# Refining a nanobody against an archaeal ArsR family regulator

The starting nanobody covered one face of a long helix and a smaller patch nearer the N-terminus of its target, an ArsR family transcriptional regulator from Candidatus Lokiarchaeota archaeon. This surface mixed positively charged lysines with small, aliphatic and aromatic residues.

Target sequence: MDNLENITASFLKLLSDPLRLSIIGYLKDNPSSISQIQEDFNLSQSYVSHQLKKLVTAGLIEYVREGKNKIAHIKNENIHKLIGIIKSYVIHLEKQKIQNIANLEKQESIEDFGNFF

Starting nanobody: QVQLAETGGGLVQPGGARTLSCAASESINSFLIMGWYRQAPGKPRELVAEINPEDITVYGDSLKGRFTISRDNAANTVNLQMNNLAPEDTALYYCNAIRDRYGIVTEYWGQGTQVTVSS

Modelled complex:
Amino acid sequence: MDNLENITASFLKLLSDPLRLSIIGYLKDNPSSISQIQEDFNLSQSYVSHQLKKLVTAGLIEYVREGKNKIAHIKNENIHKLIGIIKSYVIHLEKQKIQNIANLEKQESIEDFGNFF
Amino acid sequence: QVQLAETGGGLVQPGGARTLSCAASESINSFLIMGWYRQAPGKPRELVAEINPEDITVYGDSLKGRFTISRDNAANTVNLQMNNLAPEDTALYYCNAIRDRYGIVTEYWGQGTQVTVSS
Repeated sequence: MDNLENITASFLKLLSDPLRLSIIGYLKDNPSSISQIQEDFNLSQSYVSHQLKKLVTAGLIEYVREGKNKIAHIKNENIHKLIGIIKSYVIHLEKQKIQNIANLEKQESIEDFGNFF
Repeated sequence: QVQLAETGGGLVQPGGARTLSCAASESINSFLIMGWYRQAPGKPRELVAEINPEDITVYGDSLKGRFTISRDNAANTVNLQMNNLAPEDTALYYCNAIRDRYGIVTEYWGQGTQVTVSS
């Protein structure tokens, strides 16, 4: 039985892969063929095809024919907004961790470790 | 090269208000997040406010609702409205931006603008 929690968890599993996140981000500005993604990410054709198939099946990308080539496009730009919200929250959490560590060390050197984020 | 330029600092009376603006050399919507930080002498730099392109905001704990961050797409600025200013708000205020390009994160800072609340 599929309930909303199971469906949501399966979708989040799709997004839990750093390479798939990078491909989604890449396609925002770079609709691309499998060959273009293969070259730019230095990956095998079969691996790229497999990853794109997962994204198509989930409804996140679609193929559009441009001449002789099949070009991957983001199907609905809202995925970028969703991922952006998640990433901005992740950055916020990482910055709080850095600040909390700095506060605990306030008796030591004031040399700030900086904000990588 | 991304450049962030802060304006709006200066001397202000206690209880007064001031708006800081951060102009960016690229679209403010191209960043994952933009925000304001402040640093008083002898203190660590602390978060004042952050905002993303979807207008989701986060504020630092010590501000008690006196500050509001907003985006102005027409002016291409991120603004910080500061109300009911007190001497403890005296600090150098910095604009910050974070860019994400396919997982590659780059952070940018402005030079800062001084806000001084007279006692």

All structures and effects on binding described here came from a prediction model, not from laboratory measurement. Numbering runs sequentially along each chain and follows no antibody scheme. Each mutant was compared with the parent sequence, meaning the best design up to that point.

## CDR3 and CDR2 along the long helix

The first mutant had glutamate in place of Asp100 and leucine in place of Val105, both in CDR3. Asp100 had lain against target Lys87 in a salt bridge, while Val105 had no steady partner. The mutant scored below the parent sequence. Glu100 kept the bridge and Leu105 reached target Ile91, so the contacts did not explain the decline.

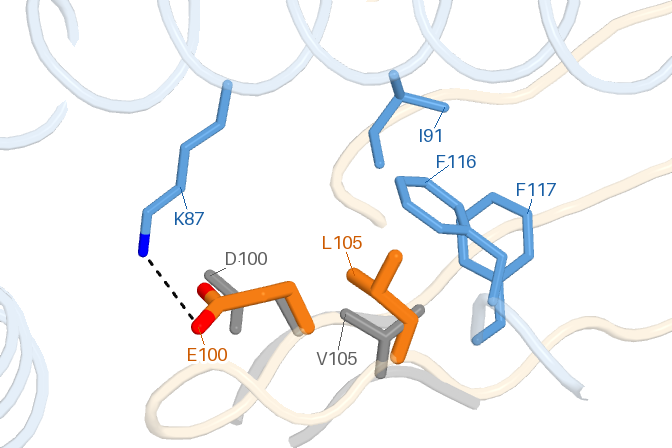
Glutamate for Asp100 and leucine for Val105 near target Lys87, Ile91, Phe116 and Phe117, with old side chains gray, new ones orange and target residues blue. Each close-up shows one of several predicted models, with close polar atoms joined by dashes; the text goes by what most predictions agree on, which may be fewer bonds.

Next came proline in place of Thr57, a CDR2 residue without a lasting target contact. The result was about level with the parent sequence, which was retained. Proline made no contact either, and the backbone apparently tolerated its rigid ring.

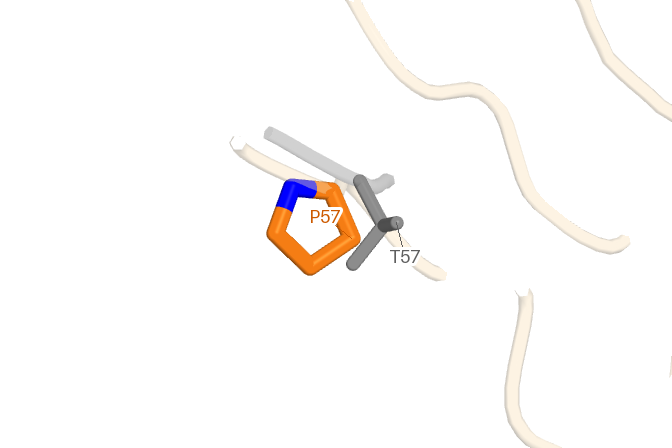
Proline in place of binder Thr57, with no target residue close enough to draw.

Glutamate in place of Asp100, the partner of target Lys87, was then tried alone. It was inferior by the score. The salt bridge survived, but binder Tyr102 lost its contact with target Gly25. Glutamate carries the same charge on a chain one carbon longer, and accommodating that length may have nudged CDR3.

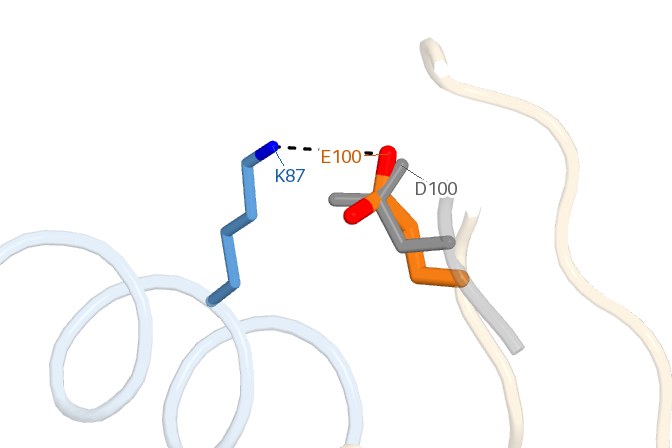
Glutamate in place of binder Asp100, beside target Lys87.

## CDR1 at the middle of the helix

Another mutant carried threonine in place of Leu32, which had rested on target Gly84, Lys87 and Ser88. It roughly tied with the parent sequence and was not kept. Thr32 exchanged target Gly84 for Ile91, binder Ile98 also met Ile91, and binder Glu50 touched and hydrogen-bonded to target His92. These added contacts brought no clear predicted benefit.

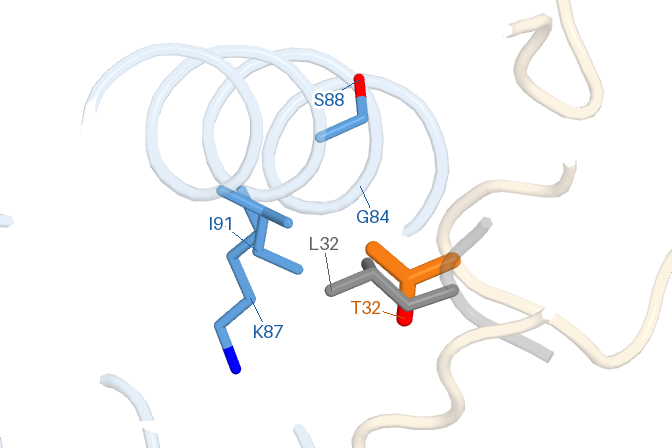
Threonine in place of binder Leu32, among target Gly84, Lys87, Ser88 and Ile91.

With isoleucine in place of the same Leu32, the score again hardly moved, and leucine stayed. Ile32 touched target Lys87 and Ile91, while binder Glu50 hydrogen-bonded to target His92 and binder Ile98 met target Ile91. The site seemed to accept uncharged, medium-sized side chains of different shapes.

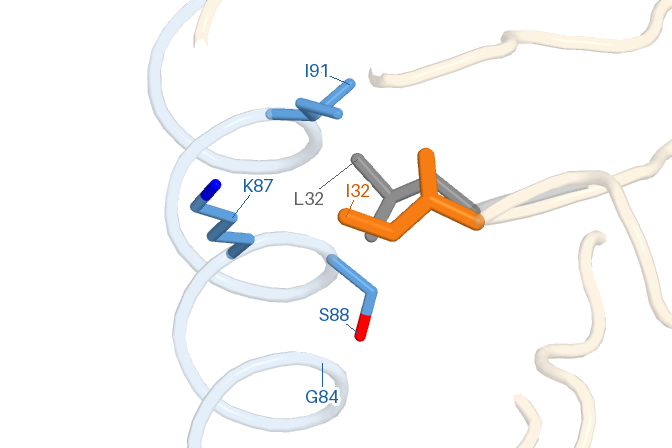
Isoleucine in place of binder Leu32, among target Gly84, Lys87, Ser88 and Ile91.

## The three loops and the target's lysines

At the base of CDR3, aspartate was put in place of Glu107, which had formed a salt bridge with target Lys95. The mutant scored about the same as the parent sequence and was set aside. Asp107 held no steady contact and the binder shifted on the target, suggesting that this bridge was dispensable.

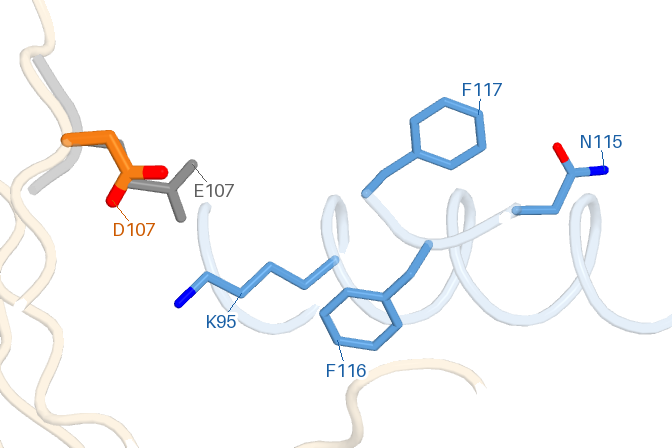
Aspartate in place of binder Glu107, with target Lys95, Asn115, Phe116 and Phe117.

Valine in place of Leu32 was combined with proline in place of Tyr102. The binder's leucine had sat on the long helix, while its tyrosine had leaned on target Gly25 and Tyr26 and hydrogen-bonded to target Asn30. This mutant scored far below the parent sequence, and no reliable binding arrangement was predicted. Losing the aromatic ring and constraining CDR3 was a plausible cause, but neither change was tested alone.

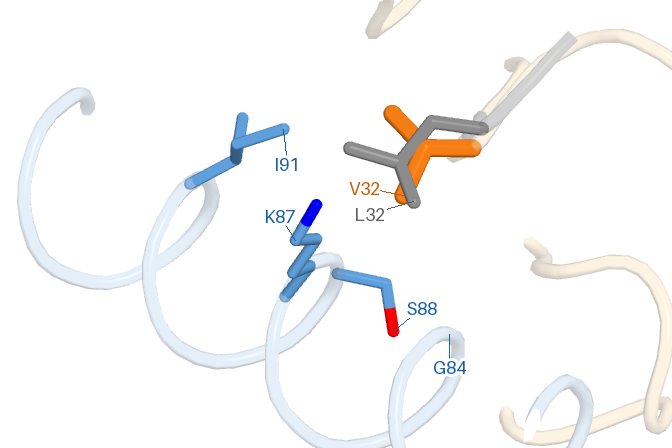
Valine in place of binder Leu32, near target Gly84, Lys87, Ser88 and Ile91.

Lysine in place of Leu32 altered the side chain lying over target Gly84, Lys87 and Ser88. The mutant was far inferior by the score and could not be placed with confidence. A positive charge was probably costly to bury here, particularly beside target Lys87.

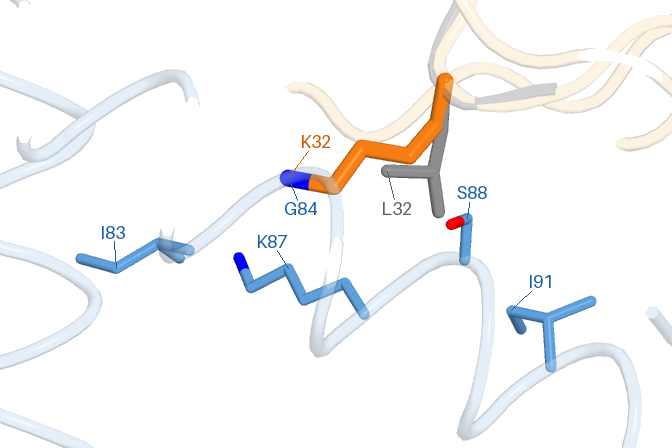
Lysine in place of binder Leu32, overlaid on the parent's pose near target Ile83, Gly84, Lys87, Ser88 and Ile91.

The next mutant had glycine in place of Leu32 and leucine in place of Asn52. Both original binder residues had touched target Ser88, the asparagine through a hydrogen bond. The score fell far below that of the parent sequence, with no dependable pose. Glycine may have left a gap and loosened CDR1, although its effect could not be separated from that of Leu52.

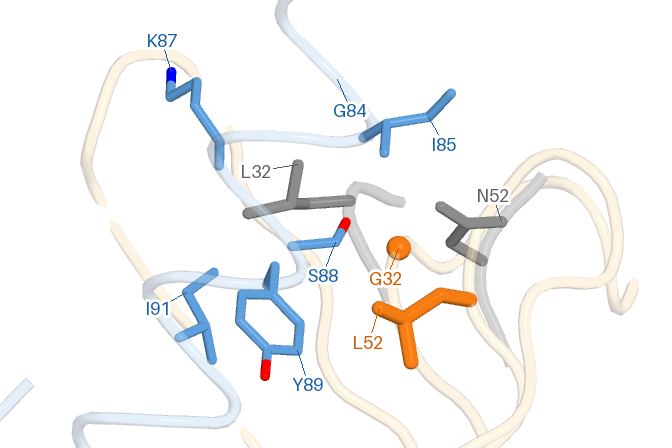
Glycine for binder Leu32 and leucine for Asn52, with target Gly84, Ile85, Lys87, Ser88, Tyr89 and Ile91.

The same two neighbours of target Ser88 then received aspartate in place of Leu32 and isoleucine in place of Asn52. This pair also scored far below the parent sequence, and its placement was uncertain. Burying a carboxylate, removing the asparagine's hydrogen bond, or both could have been responsible.

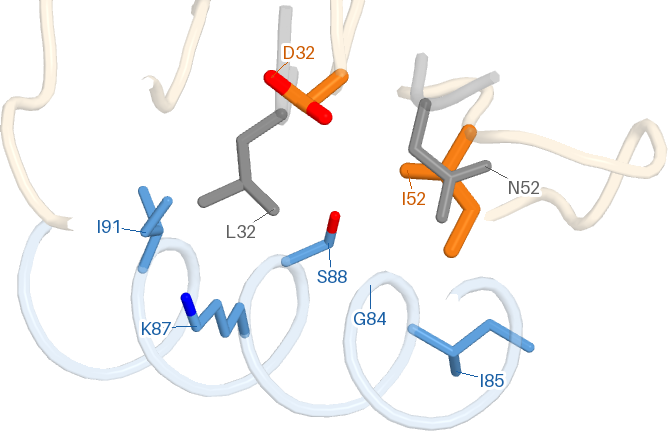
Aspartate for binder Leu32 and isoleucine for Asn52, with target Gly84, Ile85, Lys87, Ser88 and Ile91.

Lysine in place of Asp100 reversed the charge of the binder residue paired with target Lys87. By the score, this mutant was greatly inferior. No convincing complex emerged, probably because an attraction had become a repulsion between two lysines.

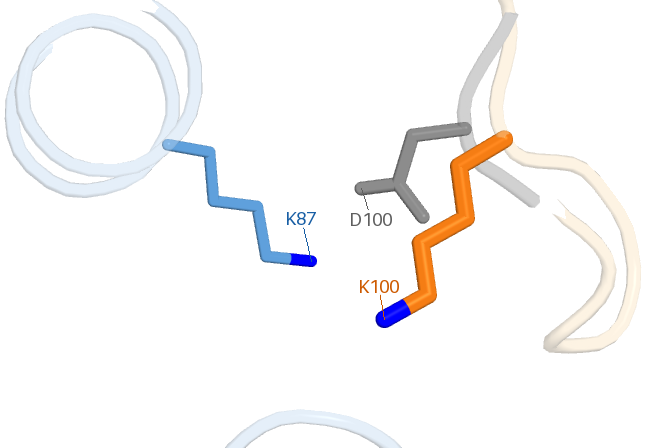
Lysine in place of binder Asp100, overlaid on the parent's pose beside target Lys87.

Tyrosine in place of Glu54 came together with glutamate in place of Asp100. Binder Glu54 had lain against target Lys81 and Ile85, and Asp100 against target Lys87. The mutant scored below the parent sequence. Both new residues kept those partners, binder Glu50 gained a hydrogen bond to target His92, and binder Ile98 met target Ile91. Glu100 had lowered the score alone, so tyrosine was not necessarily harmful, but it offered no rescue.

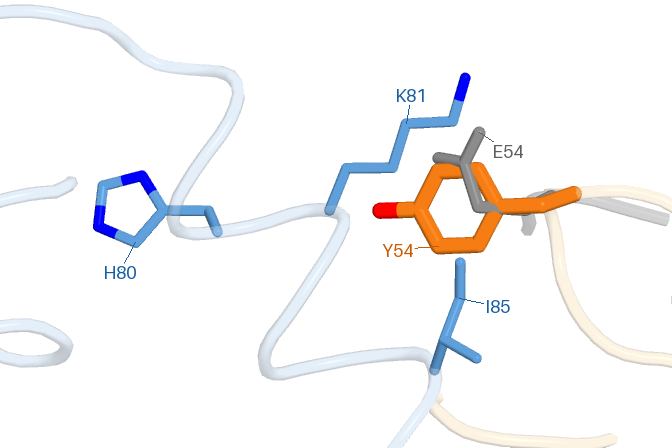
Tyrosine in place of binder Glu54, near target His80, Lys81 and Ile85.

## The helix from target Gly84 to Lys95

Aspartate in place of Glu50 shortened a CDR2 side chain that had formed a salt bridge with target Lys95. This mutant scored above the parent sequence and replaced it. Asp50 only grazed target His92 and no longer made the bridge, so the contacts did not account for the gain. A shorter acid may simply have fitted more easily.

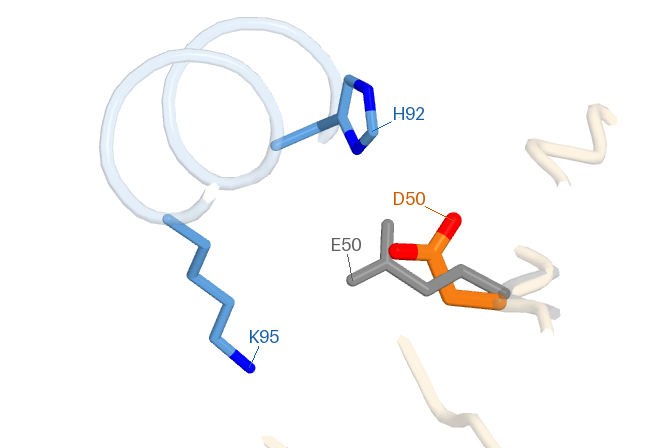
Aspartate in place of binder Glu50, with target His92 and Lys95.

On this new parent, aspartate was tried alone in place of Leu32, which still touched target Gly84, Lys87 and Ser88. It scored far lower and gave no trustworthy pose. Since both charges had now fared badly here, the likely problem was stripping water from a charged group, a cost that nearby target Lys87 apparently could not repay.

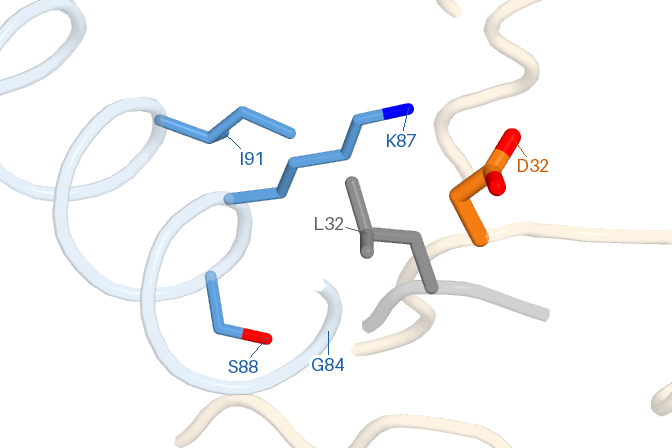
Aspartate in place of binder Leu32, among target Gly84, Lys87, Ser88 and Ile91.

Arginine was then put in place of both Asn96 and Glu107, CDR3 residues that had held target Lys95 by a hydrogen bond and a salt bridge, respectively. The mutant was far inferior by the score, and its position on the target was unresolved. Two bulky positive groups probably repelled or crowded the lysine, though their separate effects remained unknown.

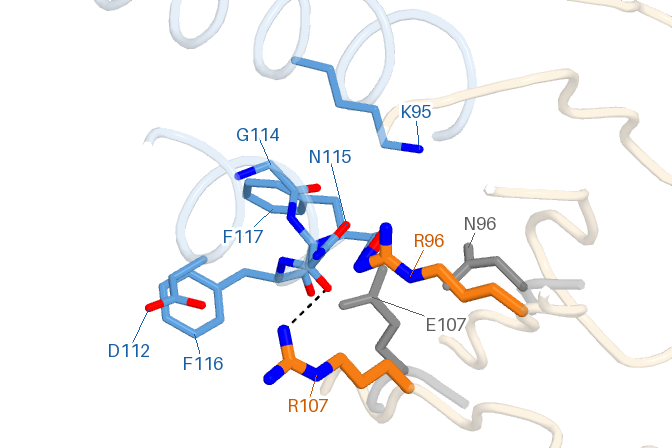
Arginines in place of binder Asn96 and Glu107, near target Lys95, Asp112 and Gly114 through Phe117.

In CDR2, tryptophan went in place of Asn52, the hydrogen-bond partner of target Ser88. The mutant proved superior by the score and became the parent sequence, carrying Asp50 with it. Trp52 lay across target Ser88, Tyr89 and His92. Its broad ring probably suited a patch where a small serine left room beside two aromatic side chains.

The surrounding contacts adjusted too. Binder Asp50 formed a salt bridge with target Lys95, binder Ile33 reached target Ile91, and binder Pro53 met target Gly84. In exchange, binder Leu32, Val58 and Asn96 lost their respective contacts with target Ser88, His92 and Lys95.

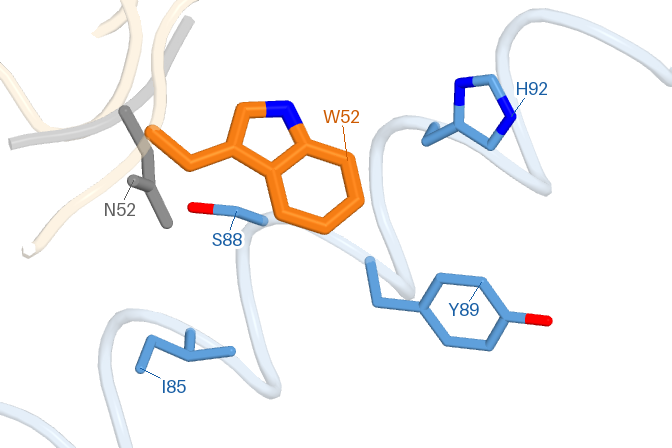
Tryptophan in place of binder Asn52, with target Ile85, Ser88, Tyr89 and His92.

## The edges of the interface

Lysine in place of Ile104 changed a CDR3 residue that had no stable contact with the target. The score was essentially unchanged, and the parent sequence stood. Lys104 also stayed clear of the target, where its charge could presumably remain in water.

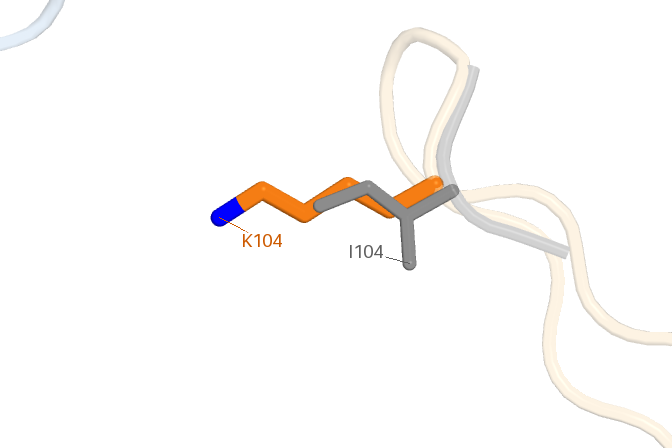
Lysine in place of binder Ile104, with no target residue close enough to draw.

Serine in place of Thr106 was paired with methionine in place of Glu107. Neither CDR3 residue had a steady target contact in this parent, as Glu107 no longer bridged to target Lys95. The mutant scored above the parent sequence, and both changes were carried forward.

Ser106 made no lasting contact, but Met107 settled against target Phe113. Framework residues Arg45 and Trp109 also reached target Ile110 and Glu111, respectively. A flexible, nonpolar methionine suits an aromatic ring and may have helped engage the target's C-terminal segment, although the gain belonged to the two changes together.

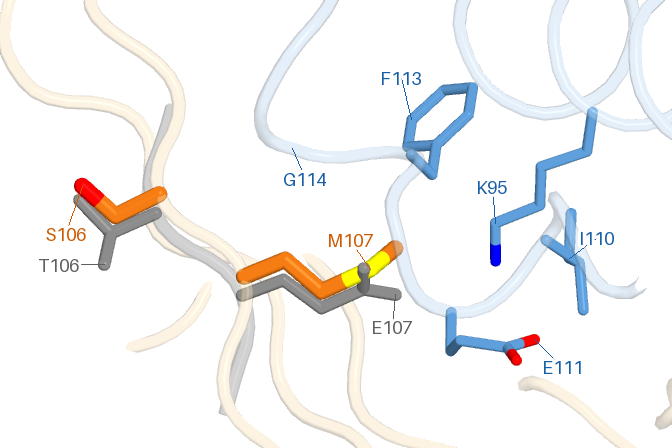
Serine for binder Thr106 and methionine for Glu107, with target Lys95, Ile110, Glu111, Phe113 and Gly114.

Methionine was also tried in place of Pro53, the CDR2 residue resting on target Gly84. It scored on a par with the parent sequence and was not adopted. Met53 touched target Lys81 as well as Gly84, and binder Glu54 gained a salt bridge to that lysine. The loss of proline's rigidity may have offset these additions.

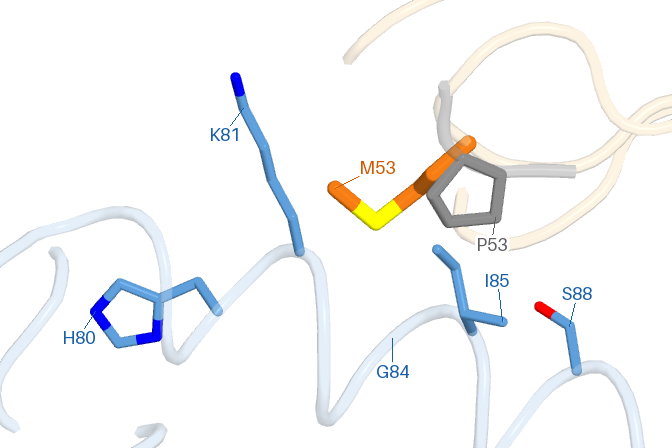
Methionine in place of binder Pro53, near target His80, Lys81, Gly84, Ile85 and Ser88.

## The whole interface

The best design had aspartate in place of Glu50, tryptophan in place of Asn52, serine in place of Thr106 and methionine in place of Glu107. It scored far above the starting nanobody, and its interface was predicted with confidence.

Final nanobody: QVQLAETGGGLVQPGGARTLSCAASESINSFLIMGWYRQAPGKPRELVADIWPEDITVYGDSLKGRFTISRDNAANTVNLQMNNLAPEDTALYYCNAIRDRYGIVSMYWGQGTQVTVSS

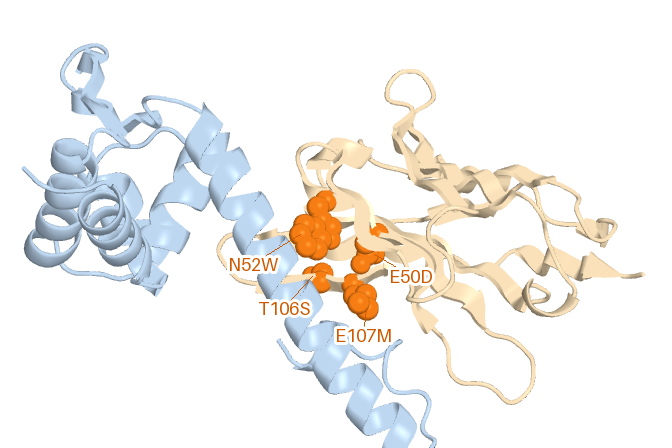
The final complex, with the target pale blue, the binder pale orange and the side chains that differ from the start as orange spheres.

Against this target, the predictions favored a largely nonpolar centre flanked by short acids. Binder Leu32, Ile33, Pro53, Ile56 and Ile98 covered the long helix, with a large aromatic at position 52 over target Ser88, Tyr89 and His92. Aspartate was preferred to glutamate at binder positions 50 and 100, facing target Lys95 and Lys87, respectively.

At one edge, binder Tyr102 lay on target Ser22, Gly25 and Tyr26. At the other, the favored design engaged the target's C-terminal segment, with binder Met107 (introduced with Ser106) on target Phe113, binder Val105 on target Phe117, and support from framework Gln39, Arg45 and Trp109.

The predictions argued against either charge at binder position 32, a positive charge at 100, and paired arginines at 96 and 107. They also disfavored the pairs that put glycine at 32 or proline at 102. Extra contacts alone were a poor guide to predicted binding, since several mutants gained them without scoring any higher.